Variants of a minibinder against the Bacillota ferric uptake regulation protein

Target sequence: MDDMIQNEARAECLHRCGLKSTRTRKLVLDALYRHGGVLTAEDIYQELIGQGQGINFSTVYRILEMFTAKELTEKHYLPDSRKYGFSLRAMGHRHRLICLKCRRIVEIDHCPLAGFEAELAEKTQFDIVGHNLEWYGYCPECRGLAPCGEDKTIKTAKEE

Starting binder sequence: NYHAFRIMSLFEEAYDKIDHRKELREDLLRAGREYAKGRGVSEEMVLMLVDEFFEINKDDLPNN

Predicted starting complex, target first:
Amino acid sequence: MDDMIQNEARAECLHRCGLKSTRTRKLVLDALYRHGGVLTAEDIYQELIGQGQGINFSTVYRILEMFTAKELTEKHYLPDSRKYGFSLRAMGHRHRLICLKCRRIVEIDHCPLAGFEAELAEKTQFDIVGHNLEWYGYCPECRGLAPCGEDKTIKTAKEE
Amino acid sequence: NYHAFRIMSLFEEAYDKIDHRKELREDLLRAGREYAKGRGVSEEMVLMLVDEFFEINKDDLPNN
Repeated sequence: MDDMIQNEARAECLHRCGLKSTRTRKLVLDALYRHGGVLTAEDIYQELIGQGQGINFSTVYRILEMFTAKELTEKHYLPDSRKYGFSLRAMGHRHRLICLKCRRIVEIDHCPLAGFEAELAEKTQFDIVGHNLEWYGYCPECRGLAPCGEDKTIKTAKEE
Repeated sequence: NYHAFRIMSLFEEAYDKIDHRKELREDLLRAGREYAKGRGVSEEMVLMLVDEFFEINKDDLPNN
């Protein structure tokens, strides 16, 4: 695969949002692309300082807020940690299933609420113009249905 | 500090709107001073934040 196509797509995303391409903005955007799931500002900051990058937390957070305001990213409340996480914005009307352990995202193609919304609109007489719907859970790997990173131990029973 | 965060965010916005400005520092100073009016933000703080913005972005500032 030619990485030049990927670089052009990233630069184009910043440009389409009316943002100049800067080193710090690219560092944050690269972290989002690299993981593809939901990251908190602290997750991104810790990864970047672990790489030896010169950036402070407030700059990371300001960039993420700016990305969200420009609709490059979406902001998610993470109930397990009571923090906000950020992910690259989904295309179109899609609902997401988020793994609370590994932060990966599974997109759901169709809105499951269409019939219920029609019933709700009829009952309330509201002109319903939208909704927010996300699910949280644990992916098969994080449930223990697949190998878990460095720990190869297979649990056959809960021991106490 | 809330005001420092707000002022730096305003600097980011100004930076994105300015095409090839030779006087970016002066534009940032103007924005910071305007924010500071009536908010208890000293001139010294505005000057320090402008310097911080340039240090953070030193690799991306125009060389023209």

The target is the ferric uptake regulation protein from Bacillota, and the binder is a helical miniprotein of 64 residues. All structures and binding outcomes here come from a computational model's assessment of each variant's interface, not from measurement.

The site spans two stretches of the target. One runs from the loop residues Leu19, Lys20 and Thr22 into a helix carrying Arg23 and Arg25, and the other includes the helical residues Tyr61 and Arg62. In the starting design, binder helix 1 reaches across both. Its Phe5 rests against target Tyr61 and Arg62, Met8 against Arg62, and Tyr15 against Lys20 and Thr22, while its Glu12 and Asp16 form salt bridges with target Arg25. From the binder's loops, Ile18 makes a backbone hydrogen bond to target Lys20, and Asp60 sits by target Thr22 and Arg23.

1. Y15F is predicted to boost binding greatly over the starting design. Phe15, in binder helix 1, keeps the tyrosine's backbone hydrogen bond to target Lys20 and still lies against Lys20 and Thr22. The gains appear elsewhere, as salt bridges from binder Glu12 to target Arg62 and from binder Asp19 to target Lys20. Removing the hydroxyl may let the helix settle more comfortably, although the ring's own contacts do not explain the size of the effect. This mutant becomes the current lead.

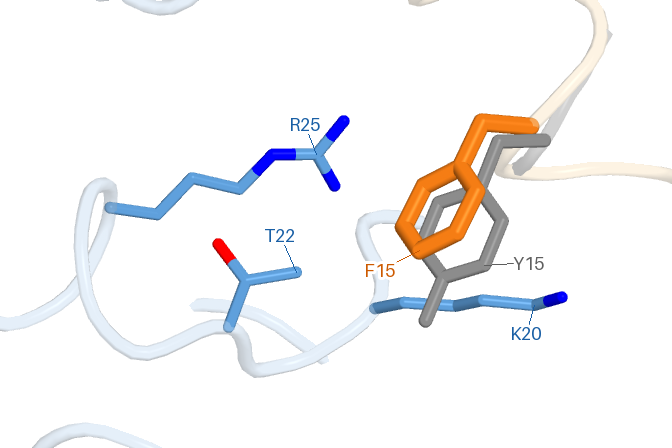
Y15F, with the old side chain in gray, the new one in orange, and target Lys20, Thr22 and Arg25 in blue. Each close-up shows one of several predicted models, with close polar atoms joined by dashes; the text follows the consensus of the predictions, so the two can differ.

2. E52H is computed to be strongly unfavorable relative to the current lead. Position 52, in binder helix 3, only grazes target Asn56 as either glutamate or histidine, but the mutant loses the salt bridge between binder Glu12 and target Arg62. Removing a negative charge near a basic surface could contribute, though the local contacts offer no clear cause. Glu52 stays.

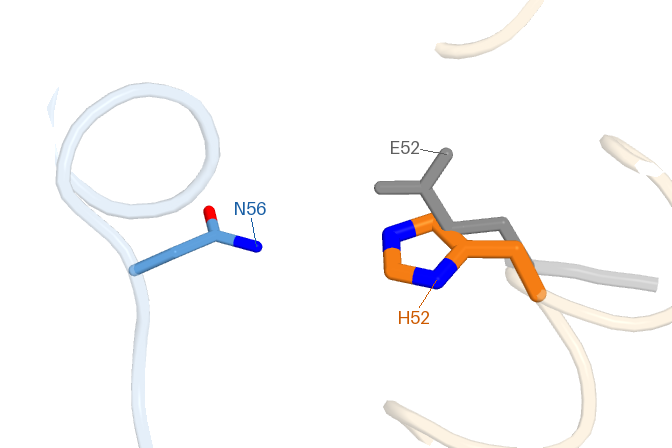
E52H beside target Asn56.

3. With F15V+D16L, predicted binding is sharply reduced. The mutant cannot be placed reliably on the target, so only the old contacts of these helix 1 neighbors are informative. Binder Asp16 lies against target Leu19, hydrogen bonds to the Lys20 backbone and pairs with Arg25. Leucine can supply neither polar interaction, and valine has much less reach than the Phe15 ring toward target Lys20 and Thr22. Either loss could be responsible, and neither change is kept.

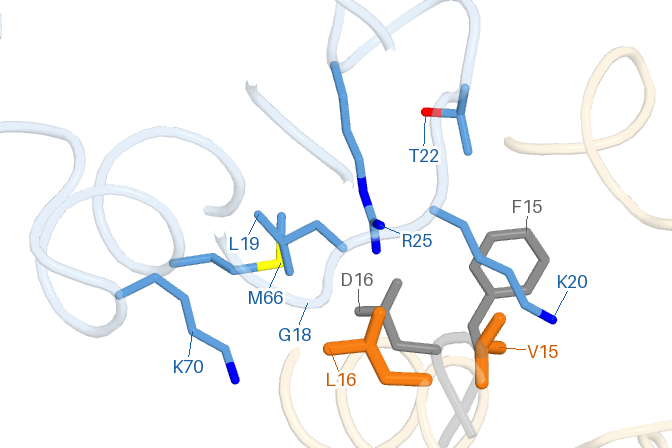
F15V+D16L laid onto the earlier design's pose, near target residues including Leu19, Lys20, Thr22 and Arg25.

4. M8Y+D16W is predicted to diminish binding severely, and no dependable bound structure emerges. In helix 1 of the current lead, flexible Met8 leans on target Arg62 and small, charged Asp16 engages target Lys20 and Arg25. Bulky aromatic rings may crowd this face of the helix, and tryptophan cannot form the salt bridge. The two effects cannot be separated, and the current lead stands.

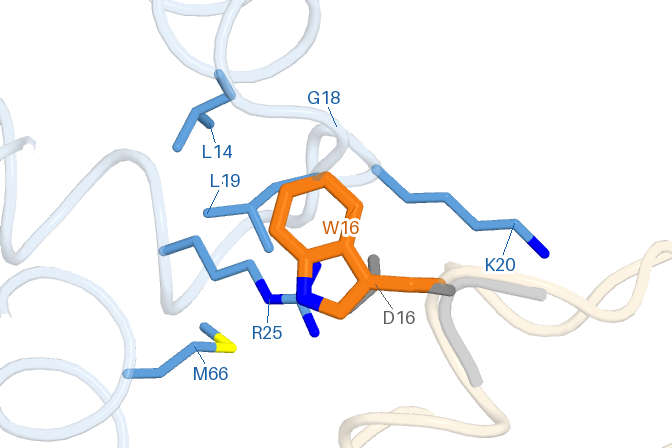
D16W superimposed on the earlier design's pose, with target Leu19, Lys20, Arg25 and Met66 among the residues drawn.

5. For N57H+D60H, the computed effect is highly unfavorable. Before the changes, Asn57 in binder helix 3 brushes target Thr22 and Thr24, while the binder's loop residue Asp60 rests on Thr22 and hydrogen bonds to the backbone of target Arg23. A carboxylate suits the exposed backbone NH groups at the start of a helix, and histidine is probably a poor substitute. The mutant's placement is uncertain, however, and neither change is tested alone. Both are dropped.

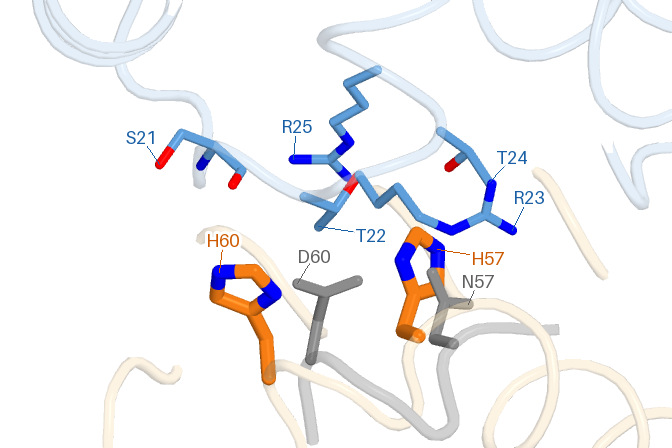
N57H+D60H with the target stretch from Ser21 to Arg25.

6. E12S reduces predicted binding by a wide margin. Glu12, in binder helix 1, links the two parts of the site through salt bridges to target Arg25 and Arg62. With serine there, the model finds no convincing way to dock the binder. A short, neutral side chain presumably leaves these arginines without a needed countercharge. The change is not carried forward.

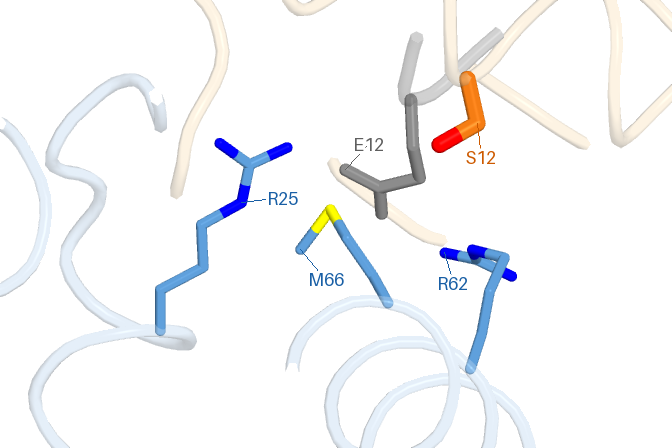
E12S near target Arg25, Arg62 and Met66.

7. E12D is computed to be favorable. Aspartate keeps the negative charge on a side chain one methylene shorter, retaining the salt bridge to target Arg62 and giving up the one to Arg25, which still has binder Asp16 as a partner. The contacts alone do not account for the gain. One possibility is that the shorter acid sacrifices less freedom of movement on binding. The current lead now carries Y15F+E12D.

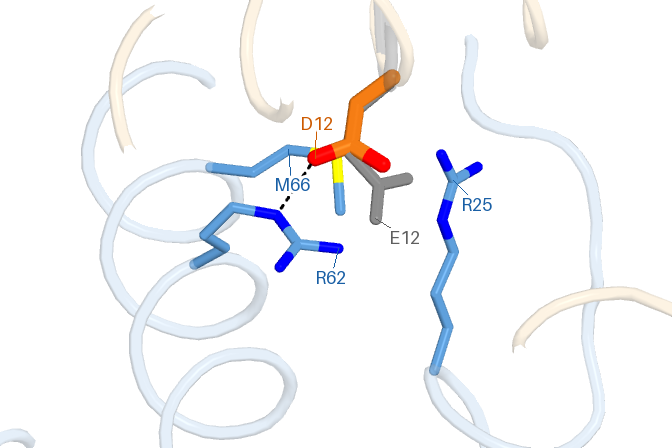
E12D near target Arg25, Arg62 and Met66.

8. Predicted binding is improved by D27A+I56E. Position 27, in binder helix 2, has no persistent contact with the target before or after. In helix 3, Ile56 only skims target Asn56 and Thr59, whereas Glu56 lies against Thr59, hydrogen bonds to it and forms a salt bridge with target Arg62. Binder Asp12 also gains contact with target Met66, and binder Phe15 with target Arg25. The new polar interactions are a plausible explanation, but no mutant separates the two changes. Both join the current lead.

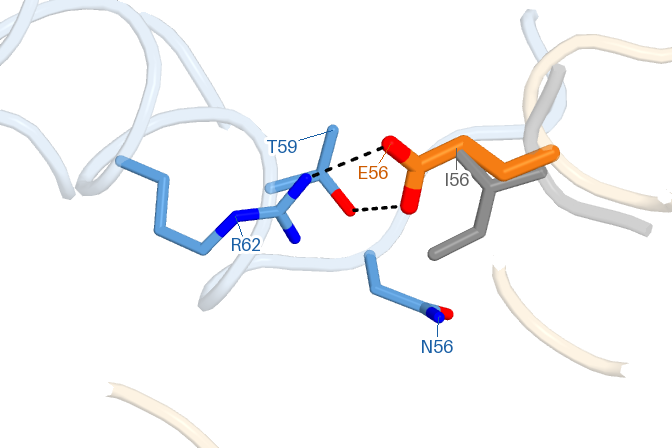
I56E with target Asn56, Thr59 and Arg62.

9. D59E leaves predicted binding essentially unchanged. Asp59, in a binder loop, hardly reaches target Arg23, and the longer glutamate forms a salt bridge with it. An ion pair on a loop may gain little once the costs of shedding water and ordering the side chains are paid. The current lead keeps Asp59.

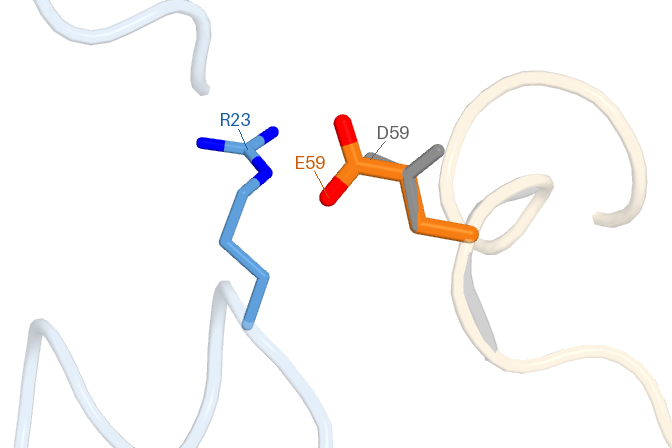
D59E beside target Arg23.

10. F5Y+M8W is computed to be very unfavorable. In binder helix 1, Phe5 lies against target Tyr61 and Arg62, but Tyr5 leaves them for target Glu65. Trp8 contacts Arg62, as methionine does. The added hydroxyl, or the bulk of an indole one turn away, may displace the ring at position 5 from a better seat. The pair does not show which, and neither change is retained.

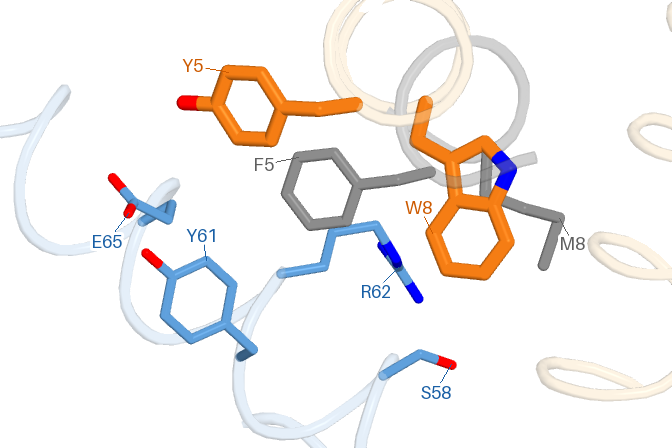
F5Y+M8W with target Ser58, Tyr61, Arg62 and Glu65.

11. A large drop in predicted binding follows D16L+D59Q, and the modelled complex is too uncertain to interpret. Leucine removes the helix 1 carboxylate that engages target Arg25 and the Lys20 backbone, while glutamine neutralizes a loop residue in only glancing contact with target Arg23. Every mutant lacking binder Asp16 fares badly, which suggests that it matters, although each also carries a second change. The current lead is unaltered.

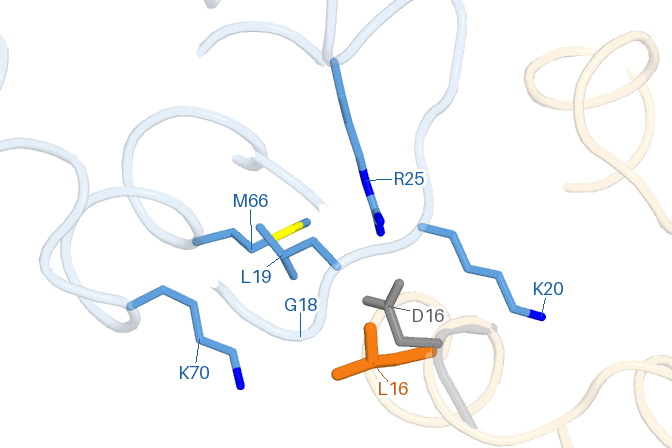
D16L laid onto the earlier design's pose, near target residues including Gly18, Leu19, Lys20 and Arg25.

12. F15K is predicted to diminish binding substantially. Lys15 keeps the backbone hydrogen bond to target Lys20 and the contact with Thr22, but loses the ring's packing against Lys20 and Arg25. Binder Glu56 also loses its salt bridge to target Arg62. A new hydrogen bond from Glu56 to the target Asn56 backbone, and new packing of binder Asp60 against target Arg23, evidently do not compensate. A flat ring can lie along lysine and arginine side chains, whereas another positive charge is probably repelled. Phe15 stays.

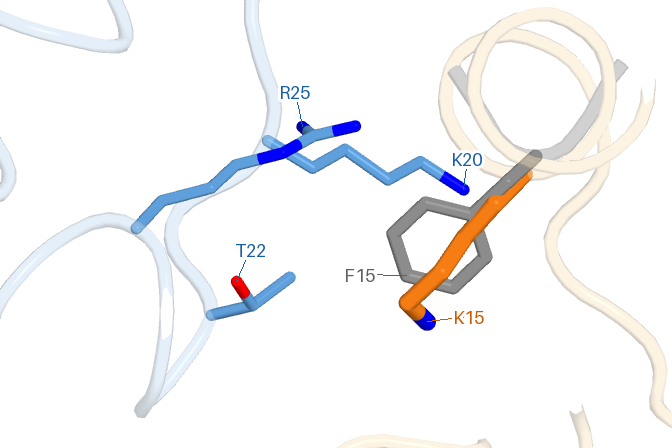
F15K among target Lys20, Thr22 and Arg25.

13. L61I is computed to be about neutral. Neither leucine nor isoleucine at this binder loop position makes lasting contact with the target, so exchanging the two hydrophobic isomers probably leaves the interface undisturbed. Leu61 is kept.

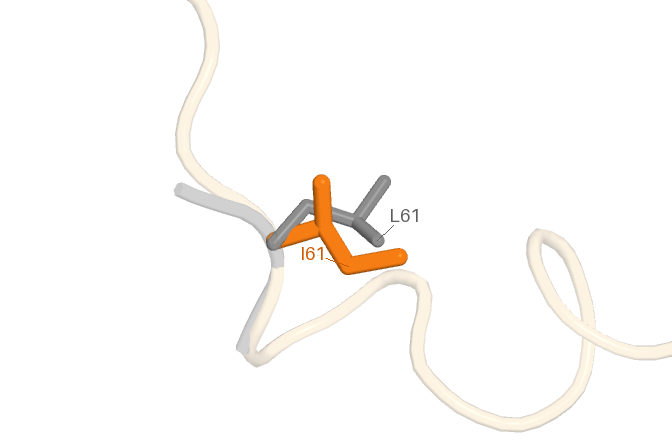
L61I, with no target residue close enough to be drawn.

14. With D19E, predicted binding is much the same. Asp19, in the loop after binder helix 1, forms a salt bridge with target Lys20, whereas Glu19 has no consistent target partner. This ion pair therefore appears dispensable, perhaps because binder Phe15, Asp16 and Ile18 also hold Lys20. The change is not adopted.

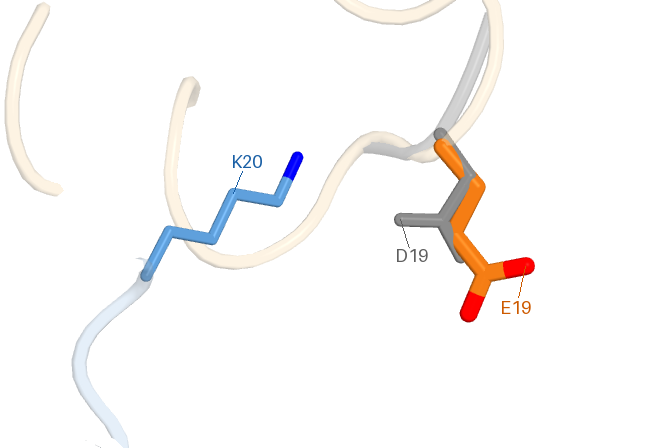
D19E beside target Lys20.

15. V50I makes no appreciable difference to predicted binding. The position lies in binder helix 3 and does not steadily engage the target with either side chain. The binder seems to accommodate the extra carbon without consequence for the interface, and Val50 remains.

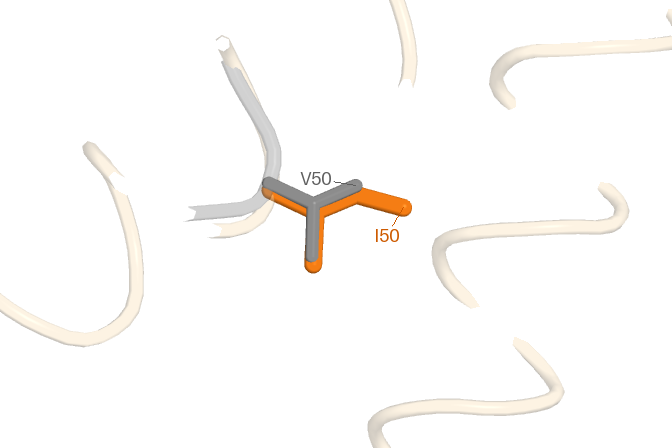
V50I, with no target residue near enough to appear.

16. Predicted binding is greatly reduced by D12Q. In binder helix 1, Asp12 pairs with target Arg62 and rests against Met66, while Gln12 makes only faint contact with target Arg25, Arg62, Ile63 and Met66. Glutamine has about the reach of glutamate but no charge. Together with the serine result, this points to negative charge as the main requirement here, with length a secondary matter. Asp12 is retained.

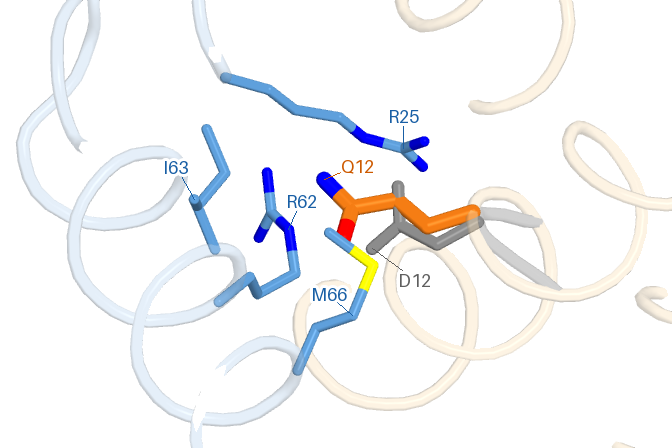
D12Q with target Arg25, Arg62, Ile63 and Met66.

The best design overall is mutant 8, which carries E12D+Y15F+D27A+I56E relative to the start. Its predicted binding is much stronger than that of the starting design, and its interface is modelled with confidence.

Final binder sequence: NYHAFRIMSLFDEAFDKIDHRKELREALLRAGREYAKGRGVSEEMVLMLVDEFFEENKDDLPNN

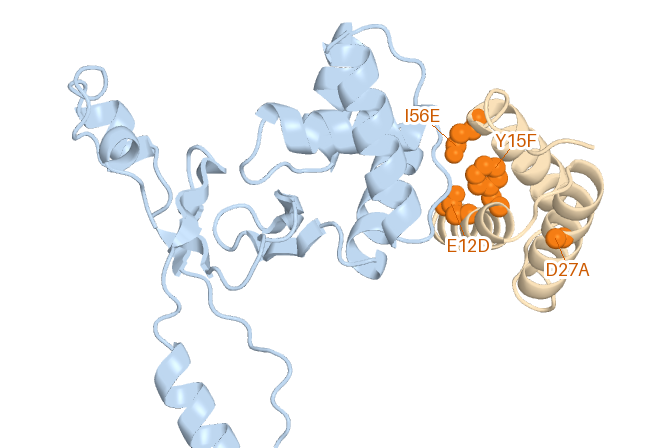
The whole final complex, with the target in pale blue, the binder in pale orange and the side chains that differ from the start as orange spheres.

Against this basic site, the predictions favor a binder that combines well-placed acids with nonpolar side chains. Binder helix 1 carries most of the interface. Position 12 calls for a negative charge facing target Arg62, with aspartate ahead of glutamate. At position 15, phenylalanine is the best of the residues tried, lying against target Lys20, Thr22 and Arg25.

Other preferences rest on paired changes and are less certain. The predictions favor keeping binder Asp16 at target Arg25 and the Lys20 backbone, binder Phe5 and Met8 on the target's Tyr61 and Arg62 patch, and binder Asp60 at the backbone of target Arg23. They also favor binder Glu56, introduced together with Ala27, reaching target Thr59 and Arg62.

The changes to avoid, by these predictions, are a neutral residue at binder position 12, lysine at 15, histidine in place of Glu52, and probably hydrophobic replacements for Asp16 or larger aromatics at 5 and 8. Conservative swaps away from the interface make little difference, as does gaining a loop salt bridge at 59 or losing one at 19. Where an acid sits appears to matter more to predicted binding than simply adding ion pairs.